The target is a divergent AAA domain protein from Bacillota. The binder, an antibody Fv, sits across several of its strands and the adjoining loops, a surface mixing charged and hydrophobic side chains.

Target sequence: MLRFENQNIEFKQEYMSDIQKEVMAFANAQGGTVLIGVRKDGMVMGVENPDEVMLQVENYLKDSLALDIMPFVSIRMIEVEEKQVVEIEVSTWTNRPYYLREKGLKPSGVYIRKGSSSQPMTDEGIYEMIVENSGKSFESS

Starting Fv: VH: EVQLQQSGAELVKAGASVKLSCPASGLTFTSNDMHWVKQRPEQGLEWIGRIDFFLRVTKFDPKFQGKATITADTSSNTAYLQLSSLTSEDTAVYYCARQDNMPLLYWGQGTTLTVSS VL: DIQMTQSSSSFSVSLGDRVTITCKATEDIKMKVAWYQQKPGSAPRLLISGAKYLATGVPSRFSGSGSGKDYTLSITSLQTEDVATYYCQQTQSDSPTFGGGTKLEIK

Predicted starting complex, target first:
Amino acid sequence: MLRFENQNIEFKQEYMSDIQKEVMAFANAQGGTVLIGVRKDGMVMGVENPDEVMLQVENYLKDSLALDIMPFVSIRMIEVEEKQVVEIEVSTWTNRPYYLREKGLKPSGVYIRKGSSSQPMTDEGIYEMIVENSGKSFESS
Amino acid sequence: EVQLQQSGAELVKAGASVKLSCPASGLTFTSNDMHWVKQRPEQGLEWIGRIDFFLRVTKFDPKFQGKATITADTSSNTAYLQLSSLTSEDTAVYYCARQDNMPLLYWGQGTTLTVSS
Amino acid sequence: DIQMTQSSSSFSVSLGDRVTITCKATEDIKMKVAWYQQKPGSAPRLLISGAKYLATGVPSRFSGSGSGKDYTLSITSLQTEDVATYYCQQTQSDSPTFGGGTKLEIK
């Protein structure tokens, strides 16, 4: 049995269509890991068809998220307690905020990790992140 | 600020074992893993393996299977690299490094291991 | 496992030169490439992730490009502080292997 979720770890018992919000929220915050095949209480259930789940995740992230996130996402099968679990590692970089293509750069389309939950960003937060990242030009040494 | 404060240099006889430590500090880690990298004198970087602090899962490059063991103590936020049956080929600088979930962003200063005959 | 080859082990270079360092993978690594700079006596320093995205504080004269199996690191006006050894690393697989390194030397 695994420990509890935190600001960098999210458990999903099975593949769900809302996975892109969790991945985006980590990418817009401090990064993190989504484990598919783990219950919210930390019990390791495993995934029946891990290769199929990995492909579904990859395709859905490519299709639903704006800005190219895939270089900063690692999707793989790992073995935990003799069960197959799908691990999605998400790094953070200067290339943000990431957002849902269908919604755009507004609170309904931009999520960020706060504590153990993924929350919509405020309009002000989105604006500040865009300005901060645009203002971080390459500084010559 | 993330800091990796590797243990000091080691001089160890061939055939023995050694355990190198990498205590980590800094409270804003985005992942729970630590990587180990070997660099022989005037040579390139070789990835040894990693350990995930949360999952306690290790992975090794095939070249280091049976040579290296990676462990962690989550209470002290410290990773360890143990090398067994030391030979002159193990004389190297050993780095611990921590990723920001892919590339190795945070590196320790390295521990020099010298294996004497 | 995925092997990374840097075809040149060293270059003799002059200040102000444009320098291009190449790295080839044995299979498609989907832009999951990092580049590191290492100076003698120091740990490596991350320059680029995701094949083309500069790390914070890295001068704009550094750039990365490539796709599939073939990737490059470019320096467009070599400075004295750029004299170092450069390594690529693939992060596509669970065994993220390094290239053999390319050393820049002033001539």

Every structure and outcome here is a model's prediction, not an experimental result. Numbering is sequential along each chain. Binder residues carry a heavy-chain or light-chain label, and all others are the target's. Each step is compared with the baseline, the best design so far.

## Step 1: CDR-H2 and CDR-L1

We begin with heavy-chain F54T and light-chain K32P, and predicted affinity worsens. In the baseline, heavy-chain Phe54 lies against Leu2, Arg3, Ile9 and Phe11, while light-chain Lys32 hydrogen-bonds to the Val73 backbone. The variant has no reliable placement, so reasons are inferred: threonine covers less surface, and proline cannot donate a hydrogen bond. The starting design stays.

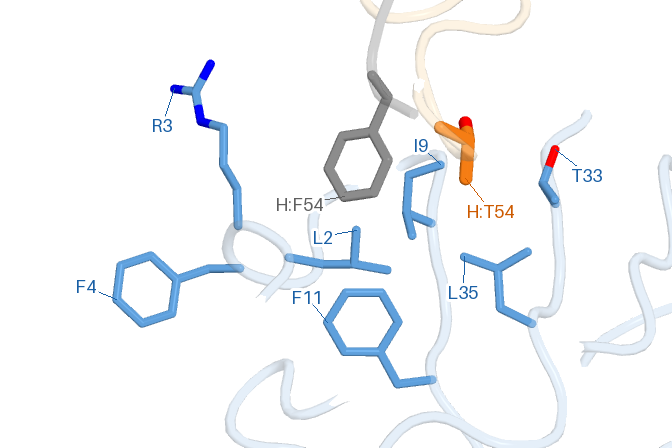
Heavy-chain F54T overlaid on the baseline pose near Leu2, Arg3, Ile9 and Phe11, with the old side chain gray, the new orange and target residues blue. Dashes in these pictures mark polar contacts in a single prediction; the text goes by what most predictions agree on, which may be fewer bonds.

## Step 2: CDR-L1 and CDR-L2

Per the model, light-chain K32I/Y53V probably lowers affinity, and the Fv is not confidently placed. Isoleucine lacks the amine that can bond to Val73, and valine has little of the flat surface that light-chain Tyr53 offers Phe72, Trp93 and Asn95. Either loss could be responsible.

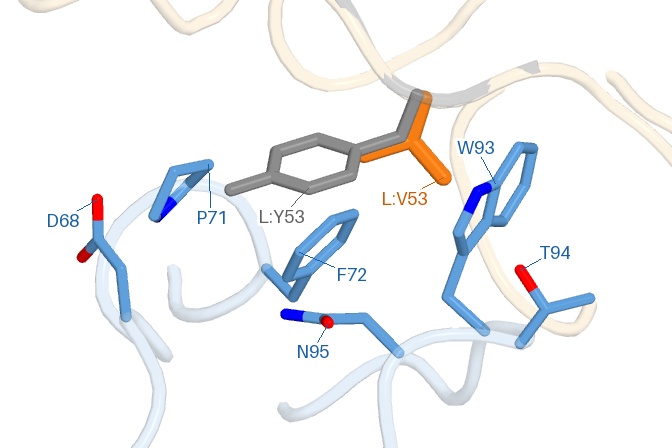
Light-chain Y53V overlaid on the baseline pose, near Phe72, Trp93 and Asn95.

## Step 3: CDR-H3, CDR-L2 and CDR-L3

Against the baseline, heavy-chain M102L with light-chain G50R/D94P is predicted to bind more weakly. Heavy-chain Met102 rests on Ser74, light-chain Gly50 grazes Pro71, and light-chain Asp94 forms a salt bridge with Arg76. With the variant's pose uncertain, a branched leucine, a long cation beside Pro71 and a loop-stiffening proline are all suspects.

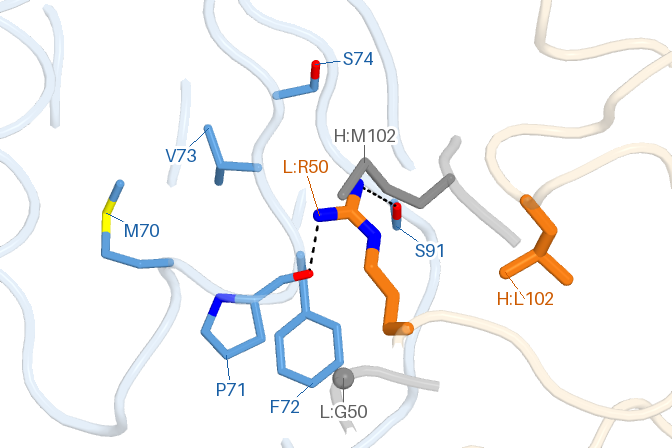
Light-chain G50R and heavy-chain M102L, with Pro71, Phe72 and Ser74.

## Step 4: CDR-H2 and CDR-L2

For heavy-chain F54S with light-chain L54I, computed affinity declines, and no convincing pose emerges. Serine, like threonine, seems too small to cover the Ile9 patch. Light-chain Leu54 bonds to Trp93 through its backbone, which isoleucine could also do, though its branching might alter the loop.

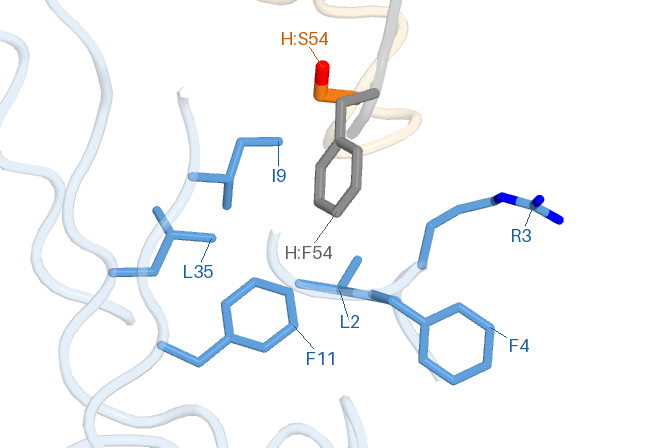
Heavy-chain F54S, with Leu2, Arg3, Ile9 and Phe11.

## Step 5: CDR-L2

Next comes light-chain Y53H/A55V, and predicted affinity drops. Both original residues lean on Trp93, with light-chain Tyr53 also meeting Phe72 and Asn95. The new placement is doubtful, but the smaller, more polar histidine may suit these rings less well, and valine may crowd them.

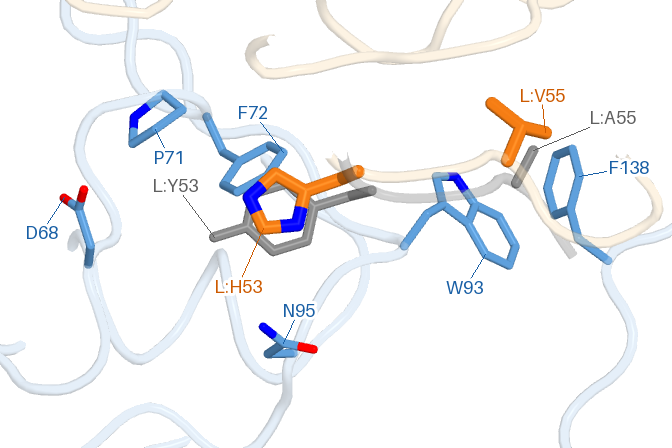
Light-chain Y53H/A55V, with Phe72, Trp93 and Asn95.

## Step 6: CDR-H1 and CDR-H2

The model suggests heavy-chain F29V/L55I reduces affinity, and it settles on no pose. Heavy-chain Phe29 has no consistent target contact, so shrinking it may disturb the loop's own support. Heavy-chain Leu55 touches Leu2, where isoleucine would keep the hydrophobicity but change the shape.

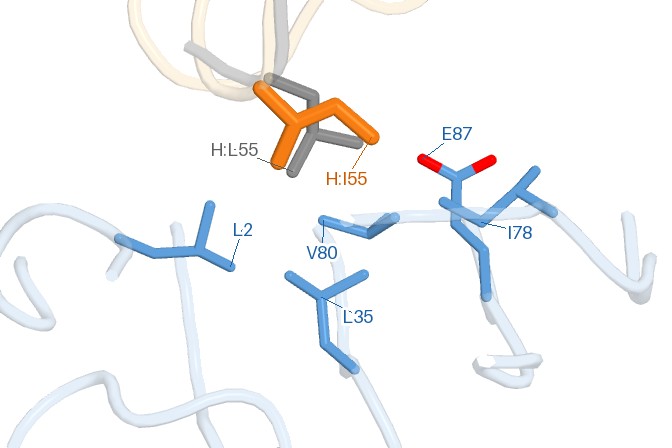
Heavy-chain L55I, with Leu2 and Leu35.

## Step 7: CDR-H1 and the light-chain framework

Relative to the baseline, heavy-chain S31A with light-chain S49T is expected to bind more tightly. Heavy-chain Ala31 packs against Asn8, where serine made no lasting contact. Light-chain Thr49 keeps the Trp93 contact and adds a methyl group. Either may improve the nonpolar fit, and both enter the baseline.

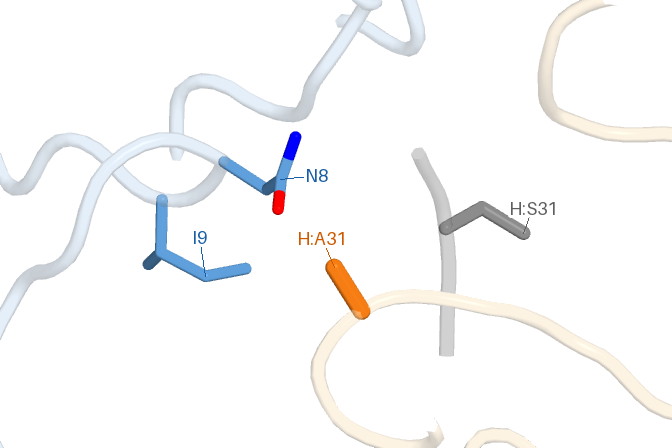
Heavy-chain S31A, with Asn8 and Ile9.

## Step 8: CDR-L2 and CDR-L3

For light-chain A55L/S93H, modelled affinity falls sharply, leaving no trustworthy pose. Light-chain Ala55 already reaches Trp93, so leucine may be too bulky there, as valine may have been. Light-chain Ser93 has no regular target contact, so the interface says little about the histidine.

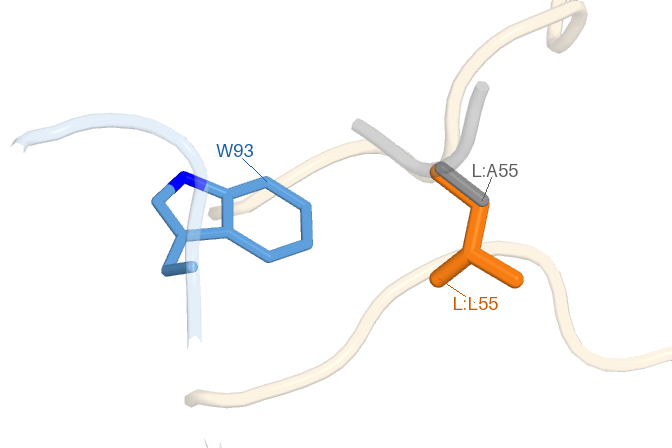
Light-chain A55L beside Trp93.

## Step 9: CDR-H2 and CDR-L3

Now we have heavy-chain F54Q/V57N with light-chain T91L, and predicted affinity is much worse. The Fv cannot be placed reliably. Glutamine replaces the ring over Ile9 and Phe11 with a polar chain, plausibly a poor match. Heavy-chain Val57 only brushes Glu79 and Val80, as light-chain Thr91 does Ser74, so their share is unclear.

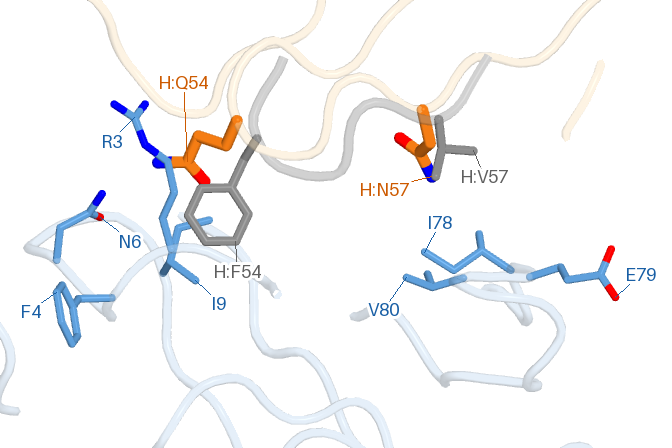
Heavy-chain F54Q/V57N overlaid on the baseline pose, near Ile9, Glu79 and Val80.

## Step 10: CDR-H2 and CDR-L1

According to the model, heavy-chain F54E/L55N with light-chain K30Y probably lowers affinity greatly, with no dependable pose. The heavy-chain swaps put polar groups where hydrophobic ones met Leu2, Ile9, Phe11 and Leu35. The light-chain swap removes the charge that paired with Glu58. Each could contribute.

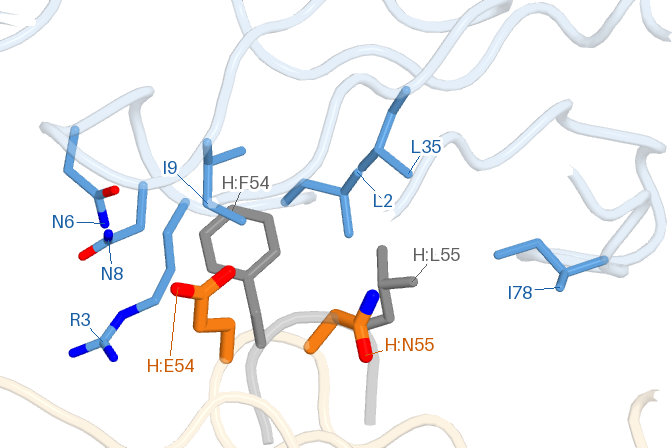
Heavy-chain F54E/L55N overlaid on the baseline pose, near Leu2, Ile9 and Leu35.

## Step 11: CDR-H1 and CDR-L2

Set against the baseline, heavy-chain N32R with light-chain G50I binds more tightly in the prediction. Where asparagine made no stable contact, heavy-chain Arg32 lies against Thr33, hydrogen-bonds to it and forms a salt bridge with Glu87. Light-chain Ile50 covers Pro71 and Phe72, nonpolar rings that presumably suit it better than the arginine of step 3.

The pose shifts, adding hydrogen bonds from heavy-chain Asn101 to the Thr92 backbone and from light-chain Lys32 to the Met70 and Pro71 backbones. Heavy-chain Arg50 moves clear of the like-charged Arg76, while heavy-chain Phe54 leaves Leu2 and light-chain Leu54 loses its Trp93 bond. Both swaps are carried forward, with the credit undivided.

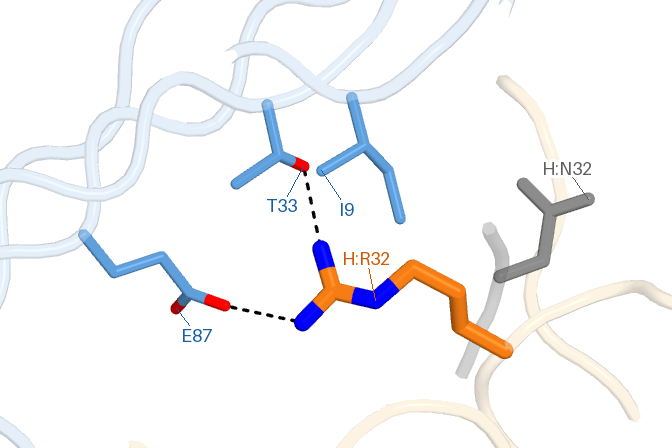
Heavy-chain N32R, with Thr33 and Glu87.

## Step 12: CDR-H2, CDR-L1 and CDR-L3

For heavy-chain F54W with light-chain I29L/D94Q, predicted affinity improves, and all three join the baseline. Heavy-chain Trp54 stays aromatic but packs only against Ile9, whereas phenylalanine also met Arg3 and Phe11. Light-chain Gln94 rests on Ile78, replacing an aspartate that by now scarcely reached Arg76. Light-chain position 29 has no persistent contact before or after. The contacts do not clearly explain the gain.

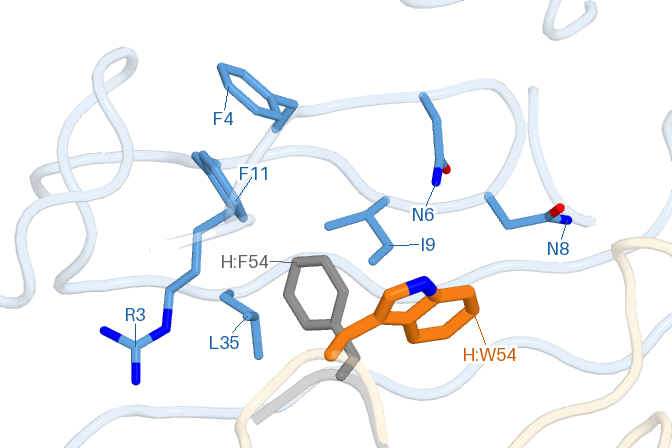
Heavy-chain F54W, with Arg3, Ile9 and Phe11.

## Step 13: CDR-H2 and CDR-L1

Heavy-chain L55M with light-chain K32L follows, and computed affinity worsens markedly, without a credible pose. Light-chain Lys32 lies along Pro71 and bonds to the backbones of Met70, Pro71 and Val73. Leucine has no amine to offer those carbonyls, a likely cost. Methionine may also fit Leu35 differently from heavy-chain Leu55, whose backbone bonds to Arg3.

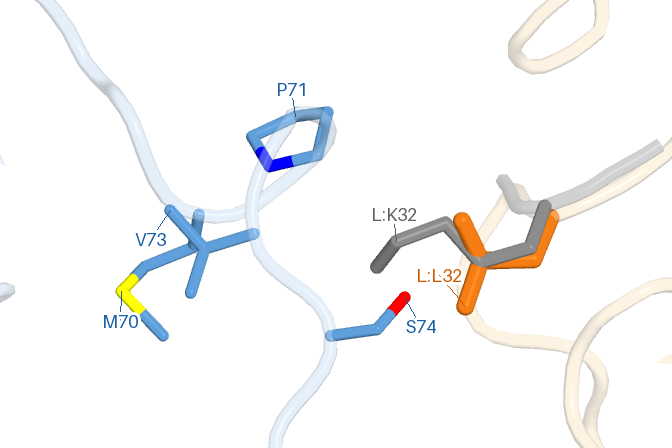
Light-chain K32L overlaid on the baseline pose, near Met70, Pro71 and Val73.

## Step 14: CDR-H2 and CDR-H3

By the model's estimate, heavy-chain V57S/M102L probably cuts affinity substantially, and the placement becomes uncertain. Heavy-chain Met102 now nestles among Phe72, Val73, Glu89 and Ser91, where its flexible, unbranched chain may fit better than leucine. Heavy-chain Val57 hardly meets Glu79, but its swap cannot be excluded as a cause.

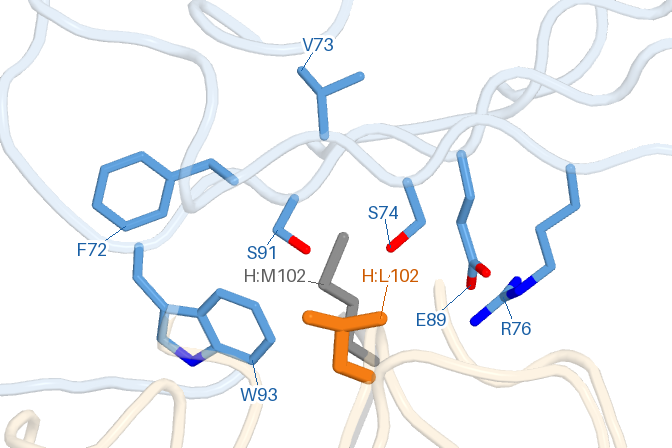
Heavy-chain M102L, with Phe72, Val73, Glu89 and Ser91.

## Step 15: CDR-H2 and CDR-L2

Compared with the baseline, heavy-chain V57S with light-chain A55H is predicted to bind far more weakly. Heavy-chain Ser57 gains a hydrogen bond to the Glu79 backbone, and light-chain His55 only skims Trp93, as alanine now does. The pose shifts, bringing heavy-chain Trp54 to Arg3, heavy-chain Asn101 against Ser91 and light-chain Gln94 to the Met77 backbone. These added contacts leave the loss unexplained.

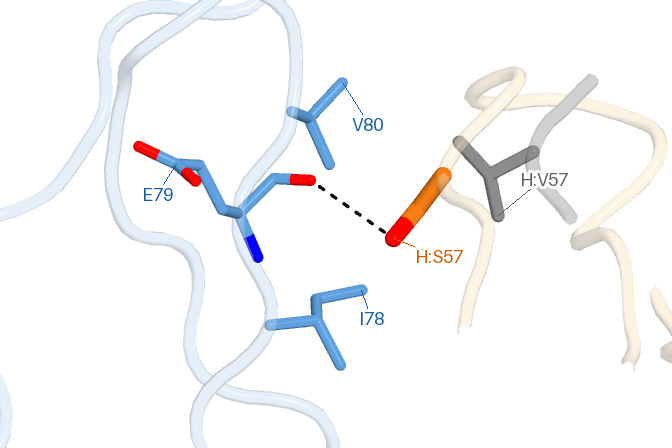
Heavy-chain V57S, with Ile78, Glu79 and Val80.

## Step 16: CDR-H1 and CDR-H2

For heavy-chain T30N/V57S, expected affinity declines steeply. Heavy-chain position 30 trades packing on Gln30 for a hydrogen bond to Asn6, and heavy-chain Ser57 makes no steady contact. Elsewhere, heavy-chain Asn101 loses its Thr92 bonds and Trp93 packing, which may account for the drop. The serine recurs in three large losses, perhaps because valine supports its loop, but is never tested alone.

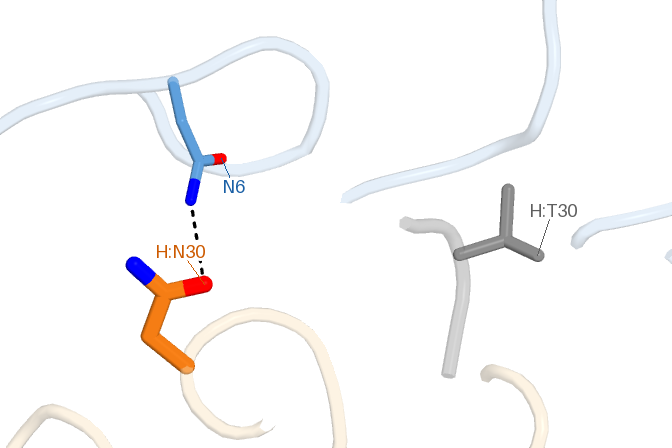
Heavy-chain T30N beside Asn6, with the old binder overlaid on the new pose.

## What the target wants

The best design is that of step 12, carrying heavy-chain S31A/N32R/F54W and light-chain I29L/S49T/G50I/D94Q. It is predicted to bind far better than the start, with a moderately confident interface.

Final Fv: VH: EVQLQQSGAELVKAGASVKLSCPASGLTFTARDMHWVKQRPEQGLEWIGRIDFWLRVTKFDPKFQGKATITADTSSNTAYLQLSSLTSEDTAVYYCARQDNMPLLYWGQGTTLTVSS VL: DIQMTQSSSSFSVSLGDRVTITCKATEDLKMKVAWYQQKPGSAPRLLITIAKYLATGVPSRFSGSGSGKDYTLSITSLQTEDVATYYCQQTQSQSPTFGGGTKLEIK

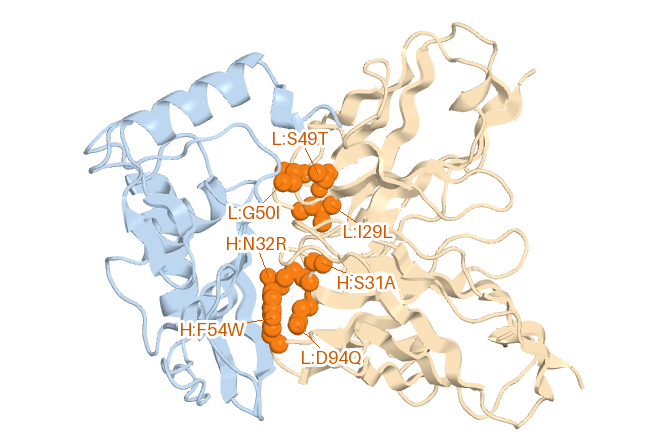
The final complex, with the target pale blue, the binder pale orange and side chains that differ from the start as orange spheres.

The predictions favor nonpolar cover for Pro71 and Phe72, from light-chain Met31, Ile50 and Tyr53 and heavy-chain Met102, with a compact light-chain Thr49 against Trp93. They also favor an aromatic at heavy-chain position 54 over Ile9, and leucine next door against Leu35.

Polar anchors complete the interface. Light-chain Lys32 bonds to the Met70, Pro71 and Val73 backbones, heavy-chain Asn101 to Ser91 and Thr92, and heavy-chain Gln99 to Glu89. Heavy-chain Arg32 holds Thr33, although its Glu87 salt bridge does not persist. In CDR-L3, backbone groups bond to Arg76 while light-chain Gln94 rests on Ile78.

Since every swap came with others, the cautions are provisional. The predictions disfavor small or nonaromatic polar residues at heavy-chain 54, polar ones at heavy-chain 57, replacing heavy-chain Leu55 or Met102, removing the amine at light-chain 32, and enlarging light-chain Ala55.